# Reading a minibinder's interface with a cupin protein

The starting design is a 63-residue minibinder with two helices, set against a cupin type-2 domain-containing protein from the Parcubacteria group. Its first helix runs from a target helix along neighbouring strands, while its second helix and tail meet a cluster of aromatic side chains.

Target sequence: MYQRGFYRTMDKDQIFAEIKKEGFSPMYFSVPAGFEYPTHSHETRKLLVFLDGTMTVKVGDETFHCGPRDRILIPGNIHHSAIVGNNGCNFFWSEKI

Starting design: GKKELSDKEELERQERKNEVYKKLMEKLTELKRYIKTNPNVSAEELRQYYRLSRRVYKNYGKI

The two are predicted to dock like this:
Amino acid sequence: MYQRGFYRTMDKDQIFAEIKKEGFSPMYFSVPAGFEYPTHSHETRKLLVFLDGTMTVKVGDETFHCGPRDRILIPGNIHHSAIVGNNGCNFFWSEKI
Amino acid sequence: GKKELSDKEELERQERKNEVYKKLMEKLTELKRYIKTNPNVSAEELRQYYRLSRRVYKNYGKI
């Protein structure tokens, strides 16, 4: 689910290409400090890959403190929420059915 | 694929699109904090918050 530093040797452009090679269709988000994603779920799994800043992601009963070059795969049909850290967060969001 | 845009060009296009929504996200975050910390929030301020919230989360606010 959560993998710290999965992309540790790659820049943003390399990560974007790598995600596409894995069969995902990444979208870029730049989100300001303190932004909240309310609790929800989706049927499809989501891949988040972090570029800059931080995000605290809660998935079910588990909490993950995500930072640059980390990845988290959120399973389908599980409640999750998040809050963006004090320096904002830039990340790729992807889905694959 | 056959879209003819390189990965770099596609990413740059997405980055430009995101700039508008980032400003809206900032405004939403400020309004939410204001509503949470002030006891005398007006009905108009709540309507502003709900309109902005719907716009932001429909387009960019999902994970």
């Amino acid at each position: 689910m959560y993998q710290r530093g999965f992309y540790r040797t790659m820049d943003k452009d390399q990560i974007f290409a790598e995600i596409k090679k894995e069969g995902f269709s990444p979208m870029y988000f730049s989100v300001p400090a303190g932004f909240e994603y309310p609790t929800h779920s989706h049927e499809t799994r989501k891949l988040l890959v972090f570029l800059d800043g931080t995000m605290t992601v809660k998935v079910g009963d588990e909490t993950f403190h995500c930072g640059p070059r980390d990845r988290i795969l959120i399973p389908g049909n599980i409640h999750h929420s998040a809050i963006v850290g004090n320096n904002g967060c830039n990340f790729f969001w992807s889905e694959k059915i | 694929g056959k879209k003819e845009l390189s990965d770099k060009e596609e990413l740059e296009r997405q980055e430009r699109k995101n700039e508008v929504y980032k400003k809206l996200m900032e405004k939403l975050t400020e309004l939410k904090r204001y509503i949470k910390t002030n006891p005398n929030v007006s009905a108009e301020e709540l309507r502003q918050y709900y309109r902005l919230s719907r716009r932001v989360y429909k387009n960019y606010g999902k994970i």

All structures and binding effects here are computed, not measured. Each variant is compared with its parent, the best design so far, and substitutions carry forward only when the variant replaces that parent. Target residues are marked as such; all others belong to the binder.

## 1. Lys32Arg, Lys36Arg and Asn40Lys

In the first helix, Lys32 forms a salt bridge with target Glu36, while Lys36 and loop residue Asn40 have no steady partner. What do two arginines and a lysine do here?

Prediction: The variant outperforms in silico and becomes the parent. Both arginines pair with target Glu36, and Lys40 stays free. Arginine's reach and broad charged group probably suit this carboxylate, though no substitution is tested alone.

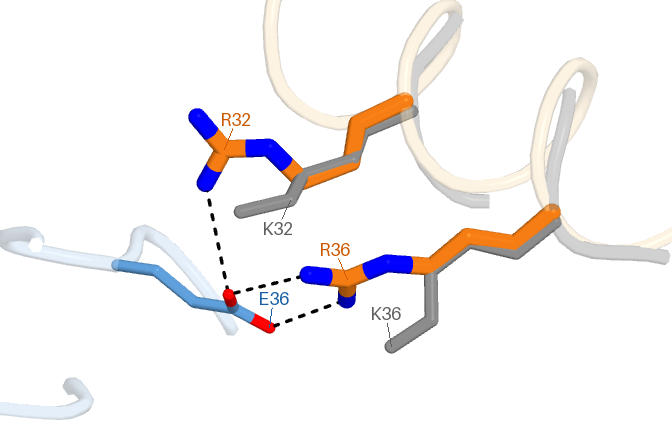
Lys32Arg and Lys36Arg beside target Glu36, with old side chains gray, new ones orange and target residues blue. Throughout, dashed lines are the polar contacts of just the one model drawn; the text goes by what most predictions agree on, which may be fewer bonds.

## 2. Glu15Met and Ile63Tyr

Glu15 pairs with target Lys12 and touches target Tyr28. Terminal Ile63 nestles among target Tyr37, Leu48, His80, Phe91 and Trp93. How do methionine and tyrosine compare?

Prediction: Binding is predicted to weaken. Met15 keeps both neighbours without the salt bridge. Tyr63 gains hydrogen bonds but leaves target Leu48, Phe91 and Trp93, suggesting that its ring fits this pocket poorly.

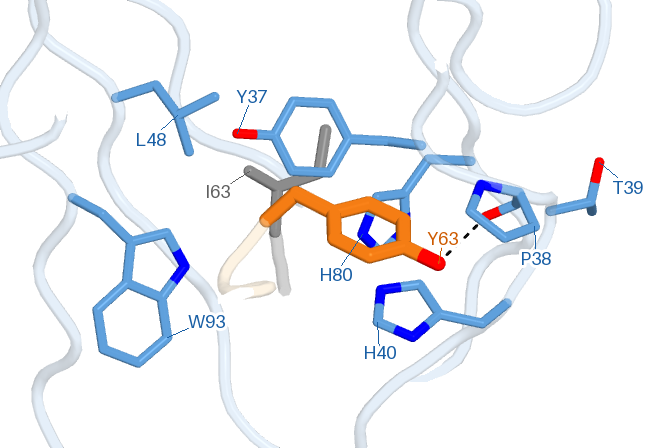
Ile63Tyr with target Tyr37, Pro38, His40, Leu48, His80 and Trp93.

## 3. Gln14Leu and Gly61Met

Gln14 hydrogen-bonds to the backbone of target Pro26 and Tyr28, and Gly61 in the tail grazes target Tyr37. What happens when both become hydrophobic?

Prediction: This pair underperforms in silico. Leu14 touches target Phe16 and Met27, and Met61 meets target Tyr37. That packing may not repay the lost hydrogen bonds, which leucine's side chain cannot make.

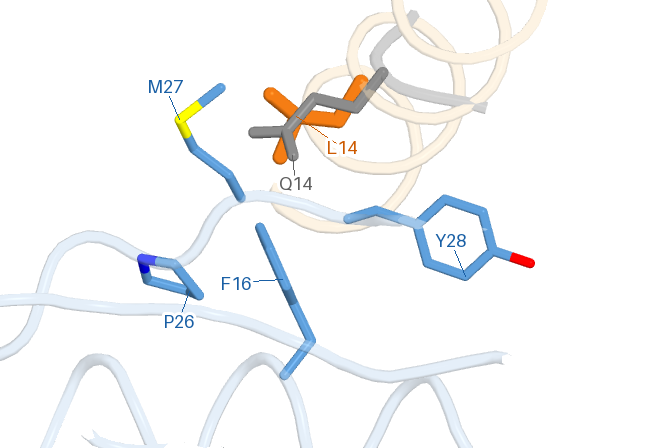
Gln14Leu with target Phe16, Pro26, Met27 and Tyr28.

## 4. Leu11Asp and Arg32Lys

Leu11 sits among target Lys12, Phe16, Tyr28 and Phe92, while Arg32 pairs with target Glu36. What follows from aspartate and a restored lysine?

Prediction: Modelled binding weakens sharply, and no reliable bound arrangement emerges. Since the starting design accommodates Lys32, the likelier cause is placing a charge in a largely aromatic patch.

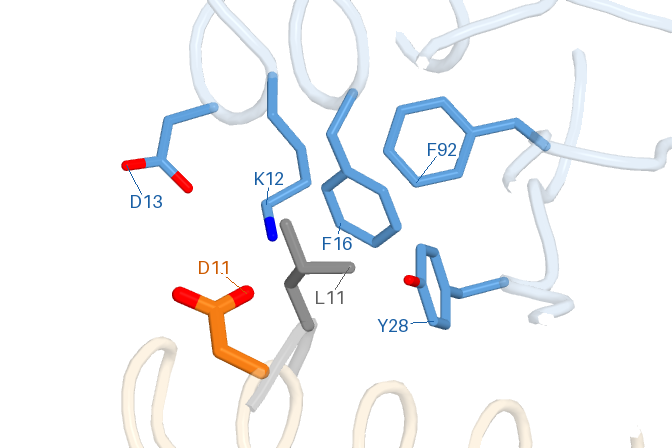
Leu11Asp, overlaid on the parent's pose, with target Lys12, Phe16, Tyr28 and Phe92.

## 5. Met25Tyr and Gly61Tyr

Met25 lies against target Val31, Pro32 and Phe35, and Gly61 skims target Tyr37. How do two aromatic rings fare?

Prediction: They underperform by a wide margin in silico. Tyr25 loses target Val31, while Tyr61 meets target Val31, Phe35 and Tyr37. Arg32 also loses its salt bridge, so the added bulk may displace the first helix.

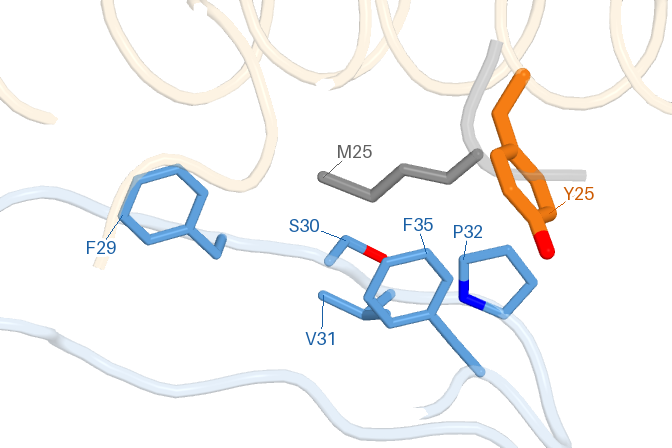
Met25Tyr with target Val31, Pro32 and Phe35.

## 6. Asp7Glu and Glu10Lys

Early in the first helix, both acids touch target Phe16, and Asp7 pairs with target Lys20. What if one lengthens and the other reverses charge?

Prediction: The change is predicted to weaken binding greatly. Glu7 keeps the salt bridge, but both positions leave target Phe16, and Gln14 loses its hydrogen bonds. Repulsion between Lys10 and target Lys20 may contribute.

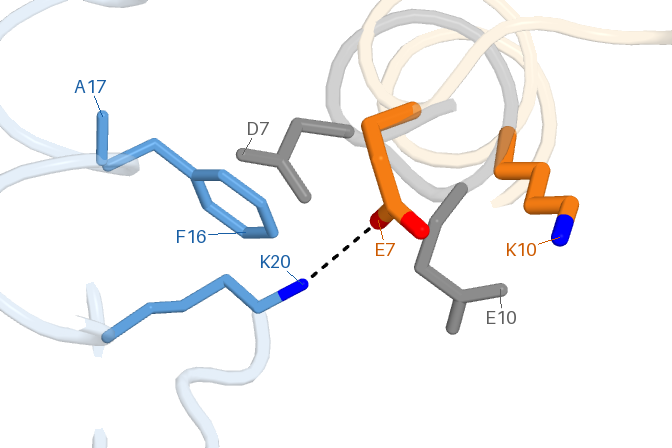
Asp7Glu and Glu10Lys with target Phe16, Ala17 and Lys20.

## 7. Tyr60Ile and Ile63Gln

Tyr60, in the second helix, only brushes target Phe29, while Ile63 occupies the pocket. What comes of isoleucine at 60 and glutamine at 63?

Prediction: The variant underperforms in silico. Ile60 gains target Phe29, Phe35 and Tyr37, but Gln63 merely grazes target His40. Vacating the pocket plausibly outweighs the new packing.

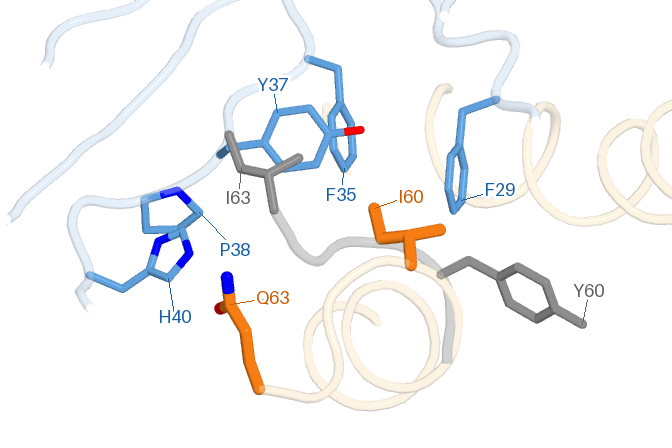
Tyr60Ile and Ile63Gln with target Phe29, Phe35, Tyr37 and His40, the parent overlaid on the new pose.

## 8. Thr29Val and Gly61Ala

Thr29, in the first helix, touches target Gly34, and Gly61 scarcely reaches target Tyr37. What do two small nonpolar side chains change?

Prediction: Together they are predicted to strengthen binding, and this variant becomes the parent. Both meet target Phe35, and Ala61 also rests on target Tyr37. Lys62 gains target Phe29 and Trp93, while Ile63 trades target Trp93 for target His40. The pair probably fills small gaps without crowding.

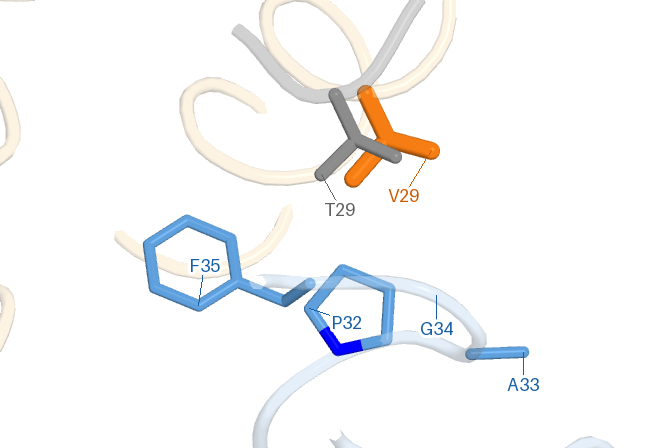
Thr29Val with target Pro32, Ala33, Gly34 and Phe35.

## 9. Lys22Arg, Tyr57Arg and Lys62His

Lys22 hydrogen-bonds to target Ser30, Tyr57 lies across target Phe35, Glu36 and Pro38, and Lys62 touches target Phe29 and Trp93. How do two arginines and a histidine compare?

Prediction: A large loss of binding is predicted. Arg22 keeps its hydrogen bond and the His62 backbone bonds to target Trp93, but Arg57 finds no steady partner. Losing tyrosine's packing and its bond to the target backbone is a likely cost.

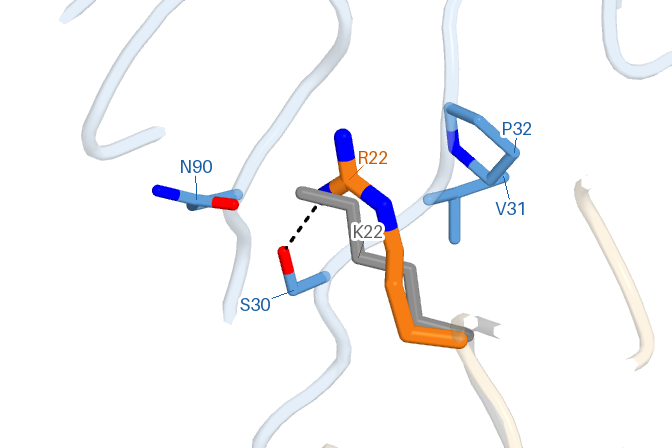
Lys22Arg with target Ser30, Val31 and Pro32.

## 10. Leu11Tyr and Gln14Tyr

Leu11 sits in the aromatic patch, and Gln14 bonds to the target backbone. What does tyrosine do at both positions?

Prediction: In silico, the variant underperforms. Tyr11 hydrogen-bonds to target Asp13 but leaves target Tyr28. Tyr14 rests against target Met27 and Tyr28 without the backbone bonds, again suggesting that packing cannot replace them.

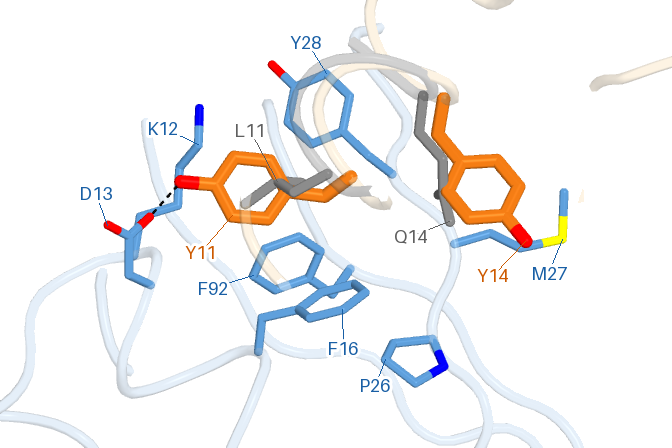
Leu11Tyr and Gln14Tyr with target Asp13, Phe16, Met27 and Tyr28.

## 11. Lys22Phe and Ile63Gln

Lys22 contacts target Ser30 and Pro32, and Ile63 reaches target Leu48 and Phe91. What if the first turns aromatic and the second polar?

Prediction: These substitutions are predicted to weaken binding. Phe22 adds target Val31 but forfeits the hydrogen bond. Gln63 leaves the pocket and Ala61 loses its packing, which suggests a loosened tail.

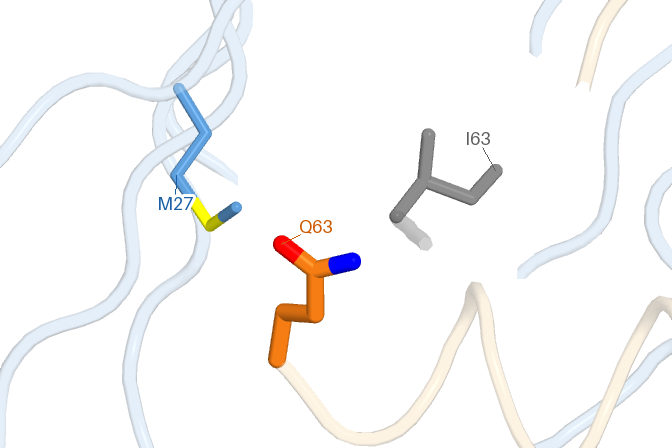
Ile63Gln near target Met27, the parent overlaid on the new pose.

## 12. Ala43Gly and Ile63Gln

Ala43, in the second helix, has no lasting target contact. What happens when glycine there accompanies the same substitution of pocket-bound Ile63?

Prediction: The combination underperforms in silico. Gln63 touches target Tyr37 and bonds through its backbone to target His42, but loses target Leu48 and Phe91. Lost hydrophobic packing is the likely cause, although glycine may also destabilize the helix.

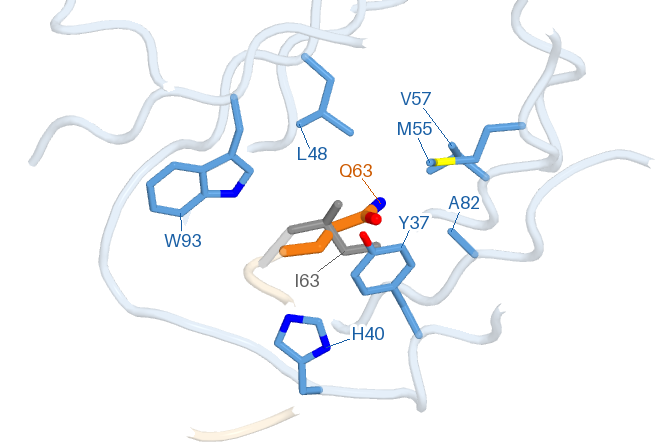
Ile63Gln with target Tyr37, His40, Leu48 and Trp93.

## 13. Asp7Pro, Lys22Phe and Ile63Gln

Asp7 pairs with target Lys20, Lys22 bonds to target Ser30, and Ile63 holds the pocket. How do proline, phenylalanine and glutamine fare together?

Prediction: Computed binding weakens. Pro7 and Phe22 keep packing but lose those polar links. The Gln63 backbone bonds to target His40, His42 and Lys46, apparently too little compensation for these losses and the vacated pocket.

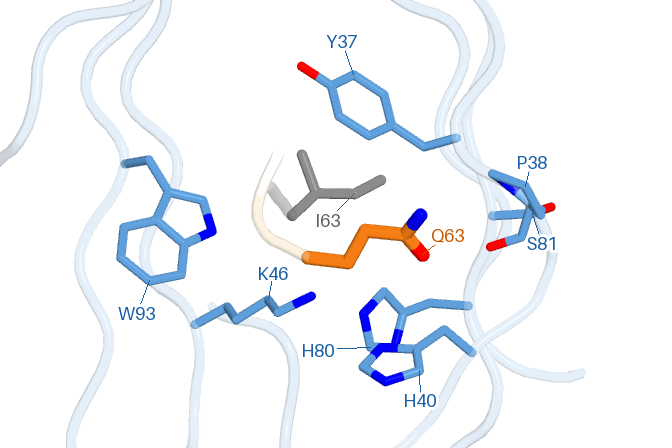
Ile63Gln with target Tyr37, His40, Lys46 and His80.

## 14. Asp7Gln, Glu10Ala and Glu26Arg

Asp7 and Glu10 both contact target Phe16 and Lys20, and Glu26 touches target Pro32. What does replacing all three acids do?

Prediction: It is predicted to weaken binding. Gln7 still touches target Lys20 and Arg26 keeps target Pro32, while Ala10 has no steady partner. The loss of both salt bridges to target Lys20 probably matters most.

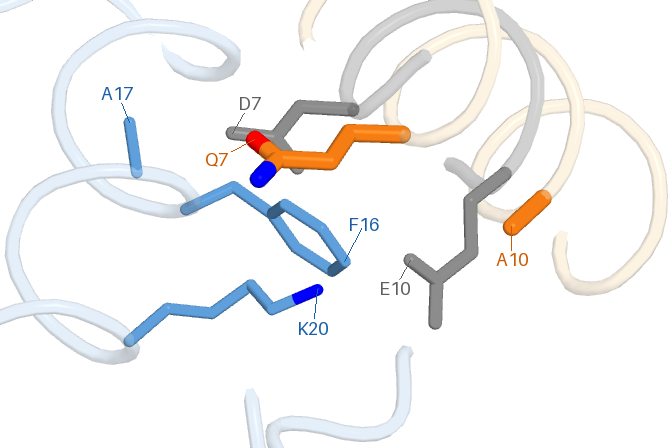
Asp7Gln and Glu10Ala with target Phe16, Ala17 and Lys20.

## 15. Lys22Val and Ile63Tyr

Lys22 spans target Ser30 and Pro32, and Ile63 sits in the pocket. What follows from shortening one and enlarging the other?

Prediction: The result underperforms its parent in silico. Val22 only touches target Ser30, with no hydrogen bond. Tyr63 bonds to the backbone of target Pro38 but misses target Leu48 and Phe91, so shape seems to matter alongside hydrophobicity.

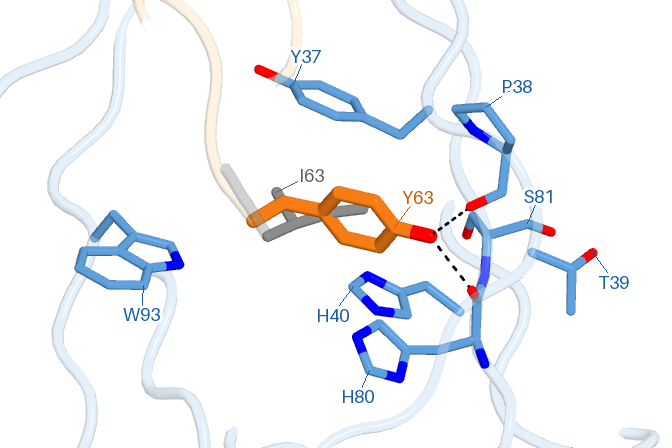
Ile63Tyr with target Tyr37, Pro38, His40 and His80.

## 16. Asp7Val and Asn18Tyr

Asp7 pairs with target Lys20, while Asn18 hydrogen-bonds to the backbone of target Tyr28 and Ser30. How do valine and tyrosine compare?

Prediction: Binding is predicted to weaken markedly. Val7 touches target Asp13 and Phe16 without a salt bridge, and Tyr18 keeps asparagine's neighbours but not its hydrogen bonds. A compact amide probably matches this exposed backbone better.

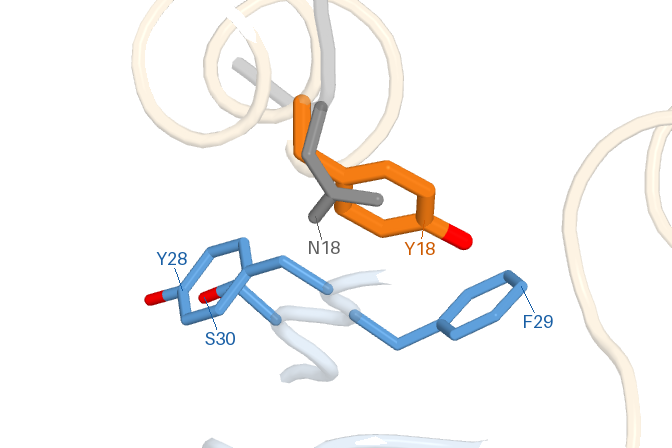
Asn18Tyr with target Tyr28, Phe29 and Ser30.

## 17. Asp7Pro, Leu11Ala and Glu26Ala

Asp7 and Leu11 share target Phe16, and Glu26 rests on target Pro32. What do a proline and two alanines bring?

Prediction: The variant underperforms severely in silico. None of the new residues holds a steady contact, and Glu10 disengages too. Without leucine's bulk and aspartate's charge, the start of the helix probably lifts away.

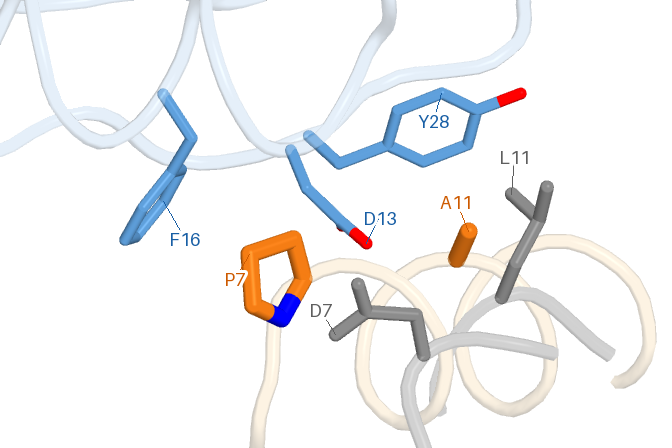
Leu11Ala and Asp7Pro with target Asp13, Phe16 and Tyr28, the parent overlaid on the new pose.

## What this target wants

The best design in silico is variant 8, which carries Thr29Val, Lys32Arg, Lys36Arg, Asn40Lys and Gly61Ala.

Final design: GKKELSDKEELERQERKNEVYKKLMEKLVELRRYIRTNPKVSAEELRQYYRLSRRVYKNYAKI

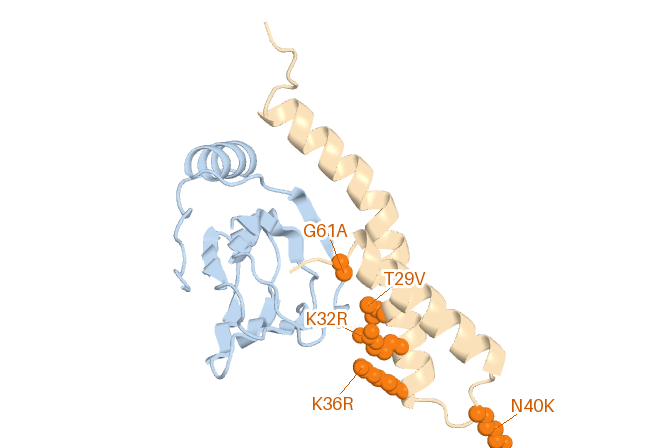
The final complex, with the target pale blue, the binder pale orange and side chains that differ from the start as orange spheres.

Because substitutions always come in groups, preferences at single positions are inferences. Along the first helix, the predictions favor acids at 7 and 10 facing target Lys20, leucine at 11 in the aromatic patch, and amides at 14 and 18 bonding to the target backbone. Further along, they favor Lys22 beside target Ser30, flexible Met25, and arginines at 32 and 36 around target Glu36.

Near target Phe35, they favor small nonpolar residues at 29 and 61 alongside aromatic Tyr57. At the terminus, they favor branched, hydrophobic Ile63 reaching target Leu48 and Phe91.

They disfavor glutamine or tyrosine at 63, bulky residues at 61, a charged, tiny or aromatic residue at 11, and trading established hydrogen bonds or salt bridges for extra packing.